# Nanobody replacements against an EthD domain-containing protein

Target, an EthD domain-containing protein: MTVNATVLYPTEADATFDLDYYLKTHMPLVSKNWSKYGLKSWQVIQYQTAPDGSKPYNIGALLTWESADGLKNALAGEEAATVFGDVPNFSNKSPIFIAGDIVGTS

Starting nanobody binder, numbered sequentially along its chain: EVQLVESGGGLVQPGRSLTLSCAASGFLTKYFIYGWYRQAPGKQRELVAAISDYGINYADSVKGRFTISRDNAKNSIYLQMNSLRPEDTALYYCARTLYGLPPSYVVWGQGTQVTVSS

All structures and binding effects here are computed predictions, not experimental measurements.

## Trial 1

Problem. Binder Tyr99 rests against target Ile96, Ser104 grazes target Lys72, and Thr29 has no steady contact. What do T29N, Y99D and S104D do together?

Solution. The variant is a much better predicted binder, and all three replacements carry forward. Asp99 keeps the packing and adds a backbone hydrogen bond with target Phe97. Asn29 brushes target Ala81, Phe84 and Gly85, while Asp104 still grazes target Lys72. Pairing with the target strand may help, but no replacement can be credited alone.

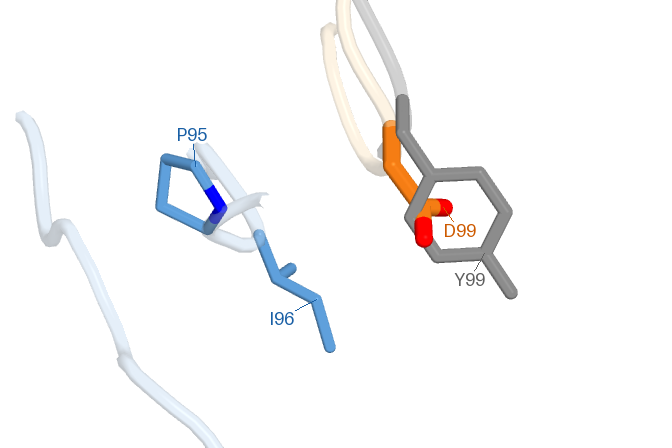
Y99D, with the old side chain gray, the new one orange, and target Pro95 and Ile96 blue. Throughout, dashed lines are the polar contacts of just the one model drawn; the text goes by what most predictions agree on, which may be fewer bonds.

## Trial 2

Problem. Binder Tyr31 contacts target Phe84, Val87 and Pro88; Phe32 meets target Ala80 and Phe84; Tyr105 lies against target Ala68, Leu71, Lys72 and Ala99. How do Y31N, F32L and Y105P fare?

Solution. They rank far lower and are dropped. No reliable pose emerges, plausibly because three aromatic rings that covered largely nonpolar surface are gone.

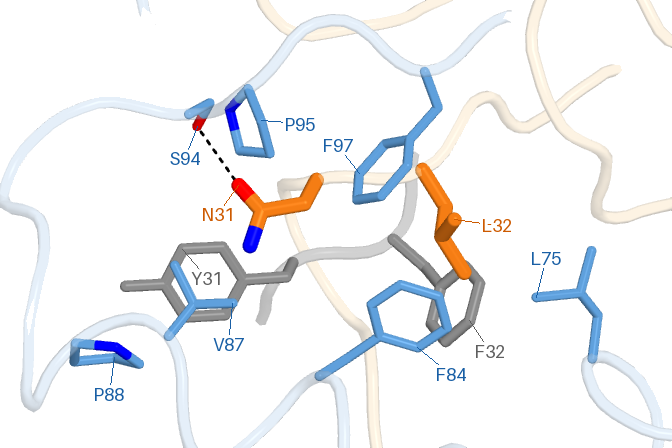
Y31N and F32L near target Phe84, Val87 and Pro88.

## Trial 3

Problem. Binder Tyr31 covers the target's Phe84 patch, Asp99 pairs with target Phe97, and Gly100 skims that strand. What follows from Y31V, D99S and G100N?

Solution. They are predicted to weaken binding greatly and are discarded. Val31 touches target Phe84 and Pro95, and Asn100 meets target Ile98. Binder positions 99 and 101 lose their backbone bonds to target Phe97, so both looser pairing and the missing ring may contribute.

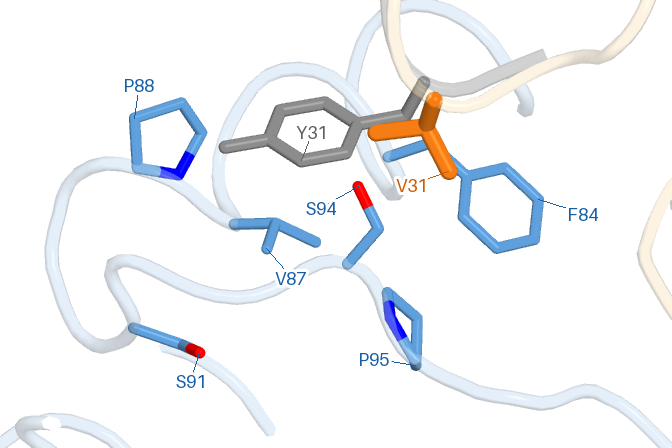
Y31V near target Phe84, Val87 and Pro95.

## Trial 4

Problem. Binder Asp99 lies against target Ile96, while Pro102 and Tyr105 both reach target Ala99. How do D99P, P102S and Y105L compare with the best design so far?

Solution. They rank far lower and are not kept. Pro99 retains the backbone bond, but Ser102 has no steady partner. Leu105 contacts target Leu71, Lys72 and Leu75 but misses Ala68 and Ala99, suggesting that leucine cannot span the surface the ring covers.

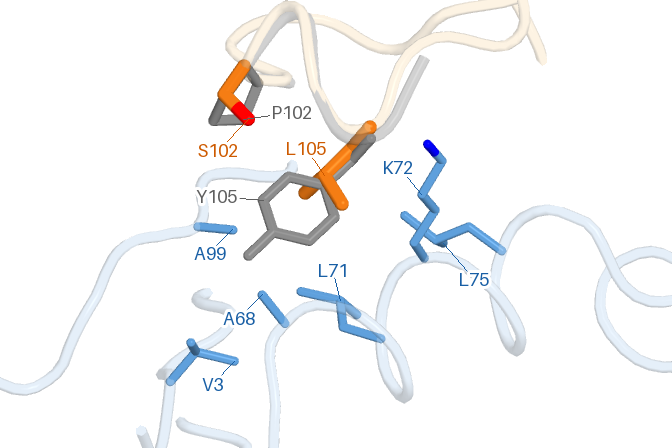
Y105L and P102S near target Leu71, Lys72 and Ala99.

## Trial 5

Problem. Binder Asn29 brushes target Phe84, Asp99 bonds with target Phe97, and Pro102 touches target Ala99. What is expected of N29M, D99F and P102V?

Solution. This much poorer predicted binder is set aside. Met29 and Val102 make no steady contact, and Phe99 touches target Ile96 without the backbone bond. Hydrophobic side chains seem to offer little when they find no new surface to cover.

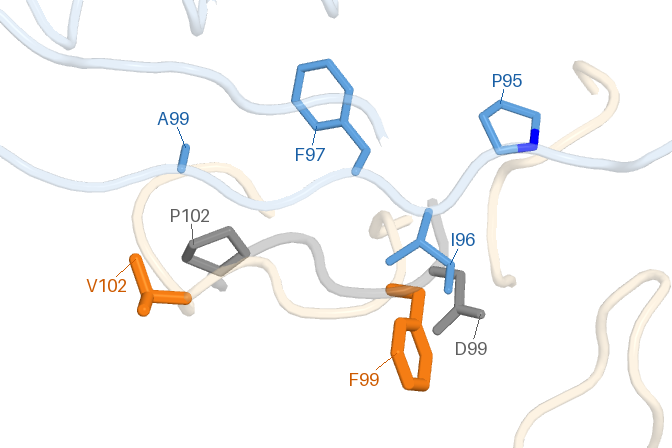
D99F and P102V near target Ile96, Phe97 and Ala99.

## Trial 6

Problem. Binder Tyr54 rests on target Ser94, Asp99 on target Ile96, and Tyr105 on the target's Leu71 patch. Where do Y54D, D99P and Y105L rank?

Solution. They rank far lower and are dropped. Asp54 only grazes target Ser94, Pro99 keeps just the backbone bond, and Leu105 again misses target Ala68 and Ala99. The two replacements shared with trial 4 are plausible causes, though neither is isolated.

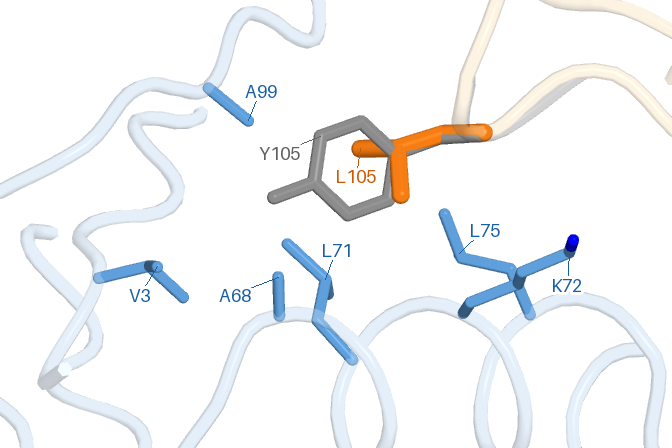
Y105L near target Ala68, Leu71 and Lys72.

## Trial 7

Problem. Binder Tyr31 and Phe32 share target Phe84, and Gly100 skims target Ile96 to Ile98. What do Y31R, F32L and G100A do?

Solution. They are predicted to impair binding severely and are not retained. The binder cannot be placed with confidence. Charged arginine may be a poor substitute for a ring against nonpolar side chains.

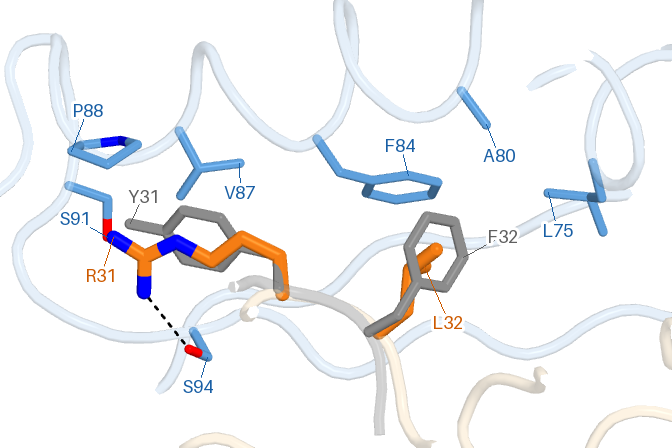
Y31R and F32L near target Ala80, Phe84 and Val87.

## Trial 8

Problem. Binder Tyr54 meets target Ser94, Gly100 skims the target strand, and Tyr105 spans target Ala68 and Ala99. How do Y54D, G100N and Y105L fare?

Solution. The set is predicted to be strongly deleterious and is discarded. Without a dependable pose, contacts cannot explain this, though Y105L again accompanies a large decline.

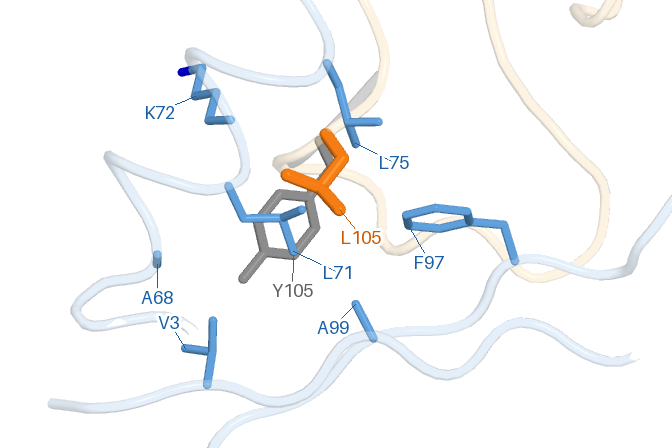
Y105L laid onto the earlier design's pose, near target Leu71, Lys72 and Ala99.

## Trial 9

Problem. Binder Tyr54 touches target Ser94, Leu98 contacts target Phe84 and Phe97, and Asp99 meets target Ile96 and Phe97. What follows from Y54G, L98N and D99P?

Solution. The variant ranks higher and becomes the best design so far. Gly54 and Pro99 have no steady contact, and Asn98 only brushes target Phe97. Elsewhere, binder Val2 gains packing against target Ala76, and binder Phe27 against target Ala80 and Ala81, while binder Leu101 loses its backbone bond. The binder may settle toward the helices, but the local contacts do not explain the gain.

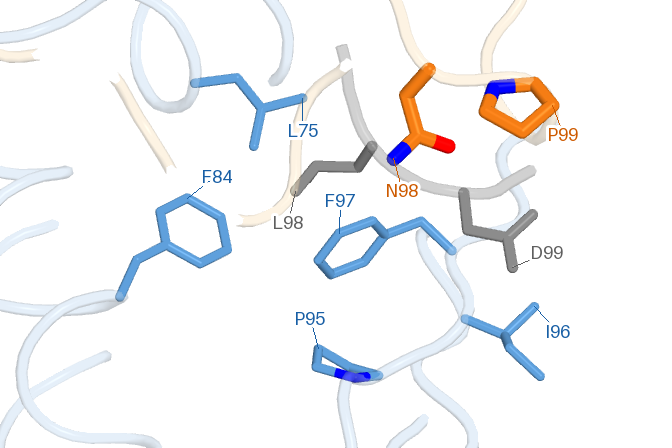
L98N and D99P near target Phe84, Ile96 and Phe97.

## Trial 10

Problem. Binder Asn29 now rests on target Phe84, Leu101 grazes target Leu75, Phe97 and Ala99, and Tyr105 contacts target Leu71, Lys72 and Leu75. What do N29Y, L101I and Y105D do?

Solution. They are predicted to weaken binding sharply and are dropped. No trustworthy pose results. Aspartate at 105 would put a charge against two target leucines, a likely penalty.

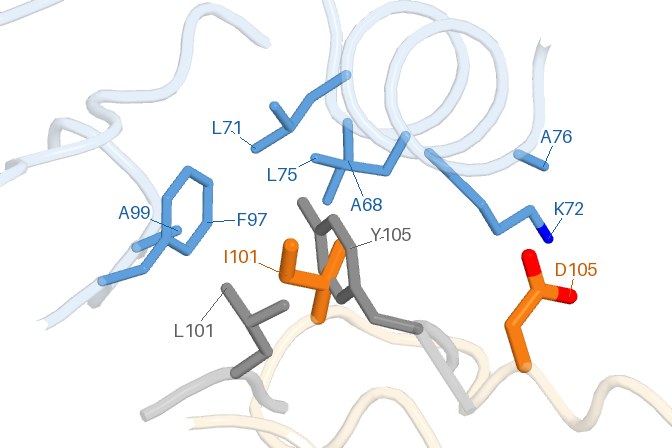
Y105D and L101I near target Leu71, Leu75 and Phe97.

## Trial 11

Problem. Binder Pro99 and Val106 lack steady contacts, and Pro102 just reaches target Ala99. How do P99D, P102A and V106A fare?

Solution. They are predicted to improve binding and carry forward. None of the new residues steadily touches the target. The backbone of binder Asp104 gains a hydrogen bond to target Lys72, while binder Tyr105 leaves target Leu75. Removing two rigid prolines may let the CDR3 loop adjust, which would be an indirect benefit.

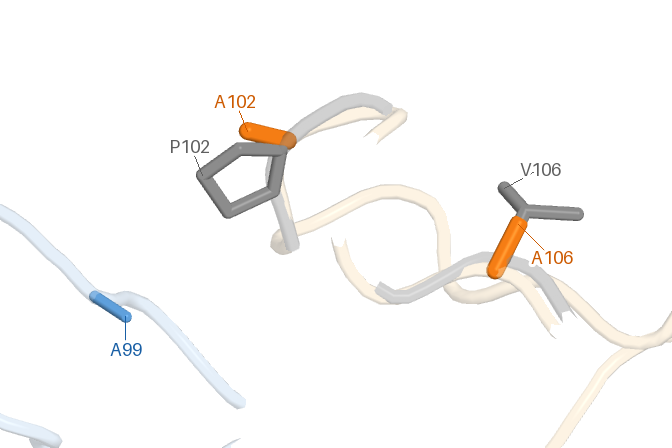
P102A and V106A with target Ala99.

## Trial 12

Problem. Binder Phe27 covers target Ala80 and Ala81; Tyr31 contacts target Phe84, Val87, Ser94, Pro95 and Phe97; Arg96 hydrogen-bonds to the backbone of target Leu75. What is expected of F27P, Y31T and R96G?

Solution. The variant is a far poorer predicted binder and is not kept. Its placement is uncertain, perhaps because two rings and a polar anchor disappear together.

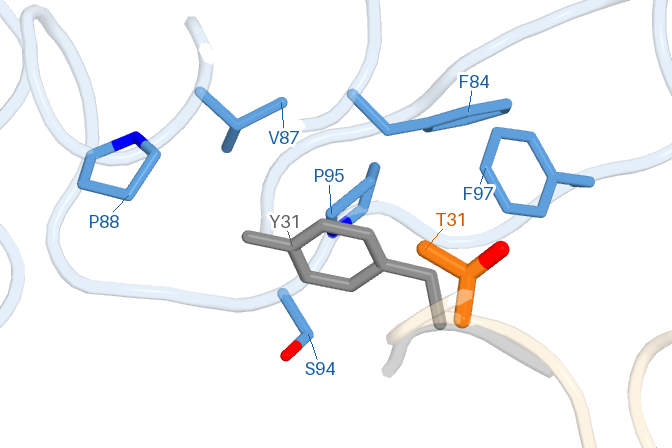
Y31T laid onto the earlier design's pose, near target Phe84, Pro95 and Phe97.

## Trial 13

Problem. Binder Tyr31 and Leu101 both touch target Phe97, and Phe32 lies against target Leu75 and Phe84. Where do Y31V, F32Y and L101F rank?

Solution. They rank far lower and are set aside. No convincing pose is found. Valine may leave a gap, while the larger residues at 32 and 101 may crowd their neighbors.

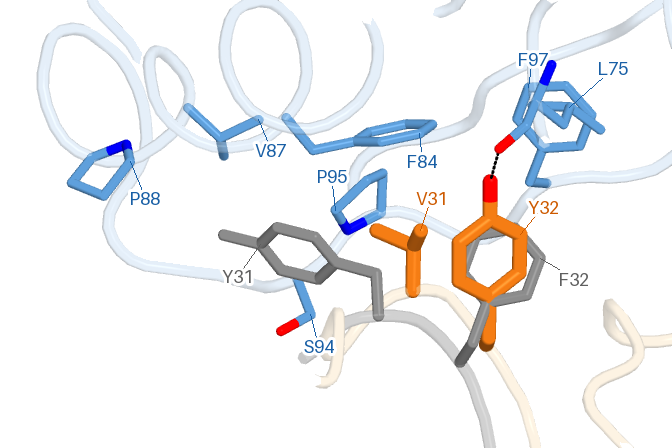
Y31V and F32Y near target Leu75, Phe84 and Phe97.

## Trial 14

Problem. Binder Tyr31 covers the target's Phe84 patch, Asp104 bonds to target Lys72, and Tyr105 contacts target Leu71 and Lys72. What do Y31H, D104W and Y105F do?

Solution. They are predicted to impair binding greatly and are discarded. The pose is unresolved. Keeping rings at 31 and 105 is insufficient here: the tyrosine hydroxyls may matter, or bulky tryptophan may disturb the loop.

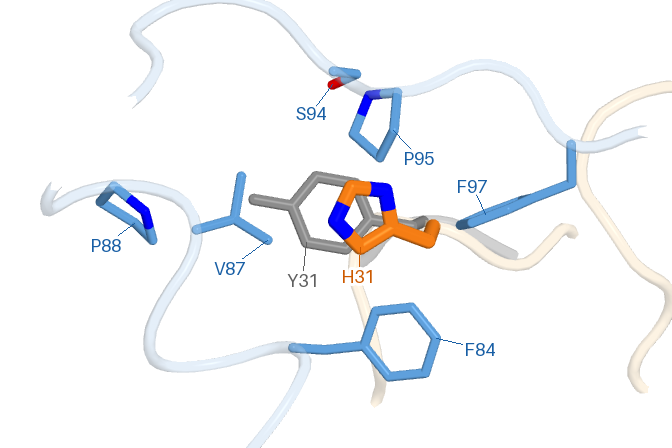
Y31H laid onto the earlier design's pose, near target Phe84, Val87 and Ser94.

## Trial 15

Problem. Binder Asn29 meets target Phe84, Gly100 skims target Phe97 to Ala99, and Tyr105 rests on target Leu71 and Lys72. What follows from N29F, G100Q and Y105L?

Solution. The combination is predicted to be highly deleterious and is dropped. No reliable complex is modelled. Besides the lost ring, glutamine may resist a loop shape that glycine allows.

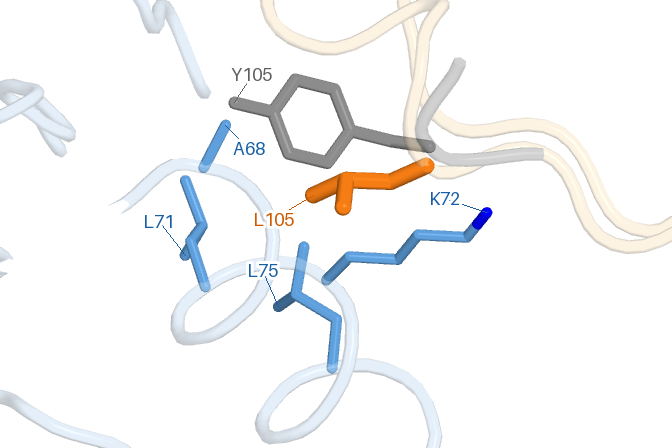
Y105L laid onto the earlier design's pose, near target Leu71, Lys72 and Leu75.

## Trial 16

Problem. Binder Phe27 covers target Ala80 and Ala81, Tyr31 bridges target Phe84 and Phe97, and Asp104 bonds to target Lys72. How do F27L, Y31N and D104W fare?

Solution. They give a much poorer predicted binder and are not retained. There is no dependable pose to inspect, but reduced aromatic packing is a reasonable suspicion.

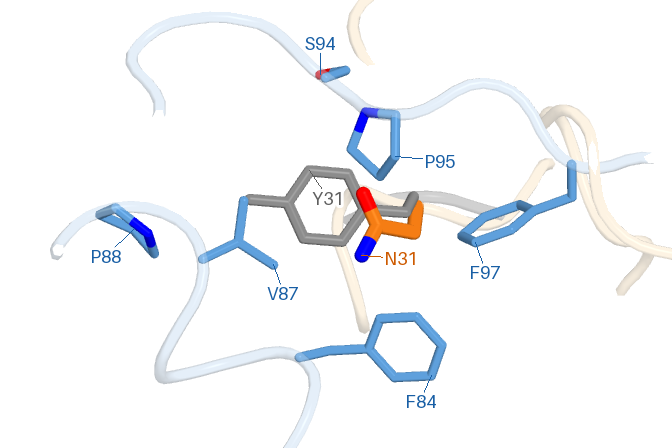
Y31N laid onto the earlier design's pose, near target Phe84, Val87 and Phe97.

## Trial 17

Problem. Binder Asn29 touches target Phe84, Asp99 has no steady partner, and Gly100 skims the target strand. Where do N29S, D99L and G100N rank?

Solution. They rank far lower and are discarded. Ser29 and Leu99 lack steady contacts. Binder Asn100 and Leu101 meet target Ile98, but binder Phe27 loses target Ala80 and Ala81, and binder Tyr31 loses target Phe97. The new strand contacts may come at the expense of more useful aromatic ones.

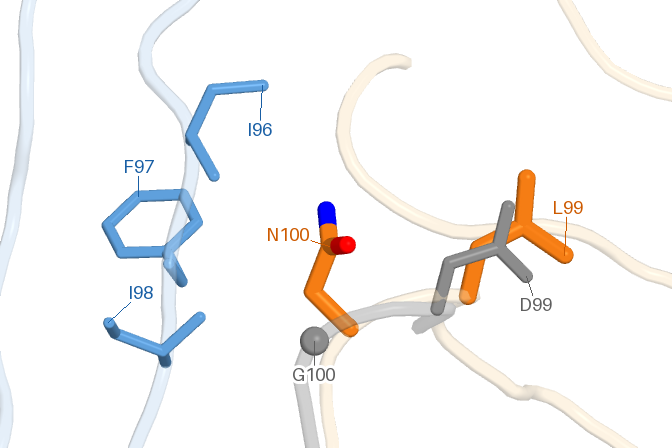
G100N and D99L near target Ile96, Phe97 and Ile98.

## Trial 18

Problem. Binder Tyr31 and Leu101 share target Phe97, and Asp104 bonds to target Lys72. What do Y31D, L101I and D104M do?

Solution. They are predicted to weaken binding greatly and are dropped. The binder's position is uncertain. Burying a short, charged aspartate in the largely nonpolar site of Tyr31 is probably costly.

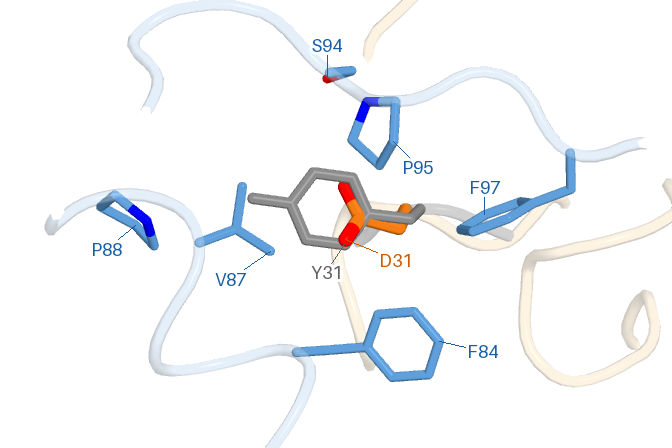
Y31D laid onto the earlier design's pose, near target Phe84, Pro95 and Phe97.

## Trial 19

Problem. Binder Phe32 contacts target Leu75 and Phe84, Asn98 rests on target Phe97, and Asp104 bonds to target Lys72. What is expected of F32I, N98F and D104E?

Solution. They rank far lower and are not kept. No reliable pose emerges. Branched isoleucine at 32 and a bulky ring at 98 may fit poorly, though contacts cannot confirm this.

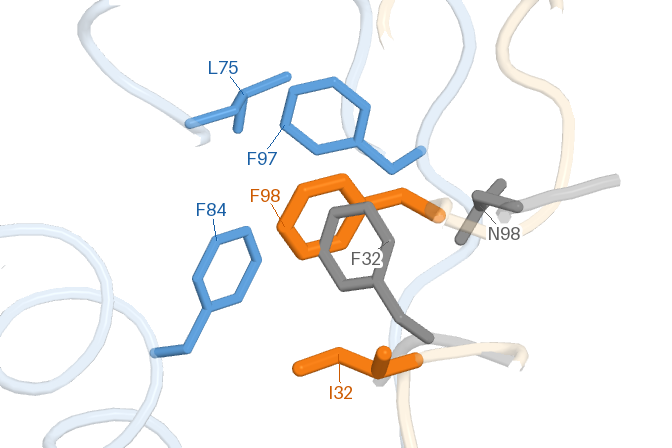
N98F and F32I near target Leu75, Phe84 and Phe97.

## What this target wants from a binder

The overall best design comes from trial 11: EVQLVESGGGLVQPGRSLTLSCAASGFLNKYFIYGWYRQAPGKQRELVAAISDGGINYADSVKGRFTISRDNAKNSIYLQMNSLRPEDTALYYCARTNDGLAPDYAVWGQGTQVTVSS

It carries T29N, Y54G, L98N, Y99D, P102A, S104D and V106A. It is a far better predicted binder than the start, with a confidently modelled interface.

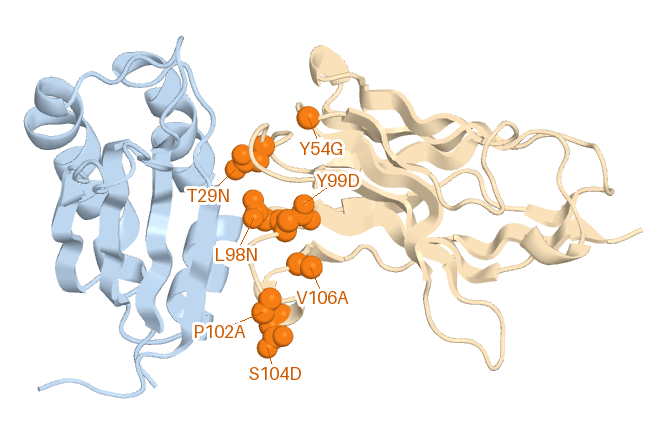
The final complex, with the target pale blue, the binder pale orange, and side chains that differ from the start as orange spheres.

The predictions favor aromatic side chains over the target's largely nonpolar surface. In the binder's CDR1, Phe27 covers target Ala80 and Ala81, Tyr31 spans target Phe84, Val87, Ser94, Pro95 and Phe97, and Phe32 meets target Leu75 and Phe84. In CDR3, Tyr105 lies against target Leu71 and Lys72.

Smaller residues complete the packing, with binder Asn29 on target Phe84 and binder Asn98 and Leu101 on target Phe97. Hydrogen bonds link binder Arg96 to the backbone of target Leu75, and the backbones of binder Val2 and Asp104 to target Ala76 and Lys72, respectively.

The predictions also favor keeping binder Gly100 and aspartate at 99 and 104, and they accept small residues at 54, 102 and 106. They disfavor replacing the four aromatics, even with similar rings, or placing large hydrophobic residues at binder positions 29, 99 and 104. Because replacements were always made in groups, each single-position preference remains an inference.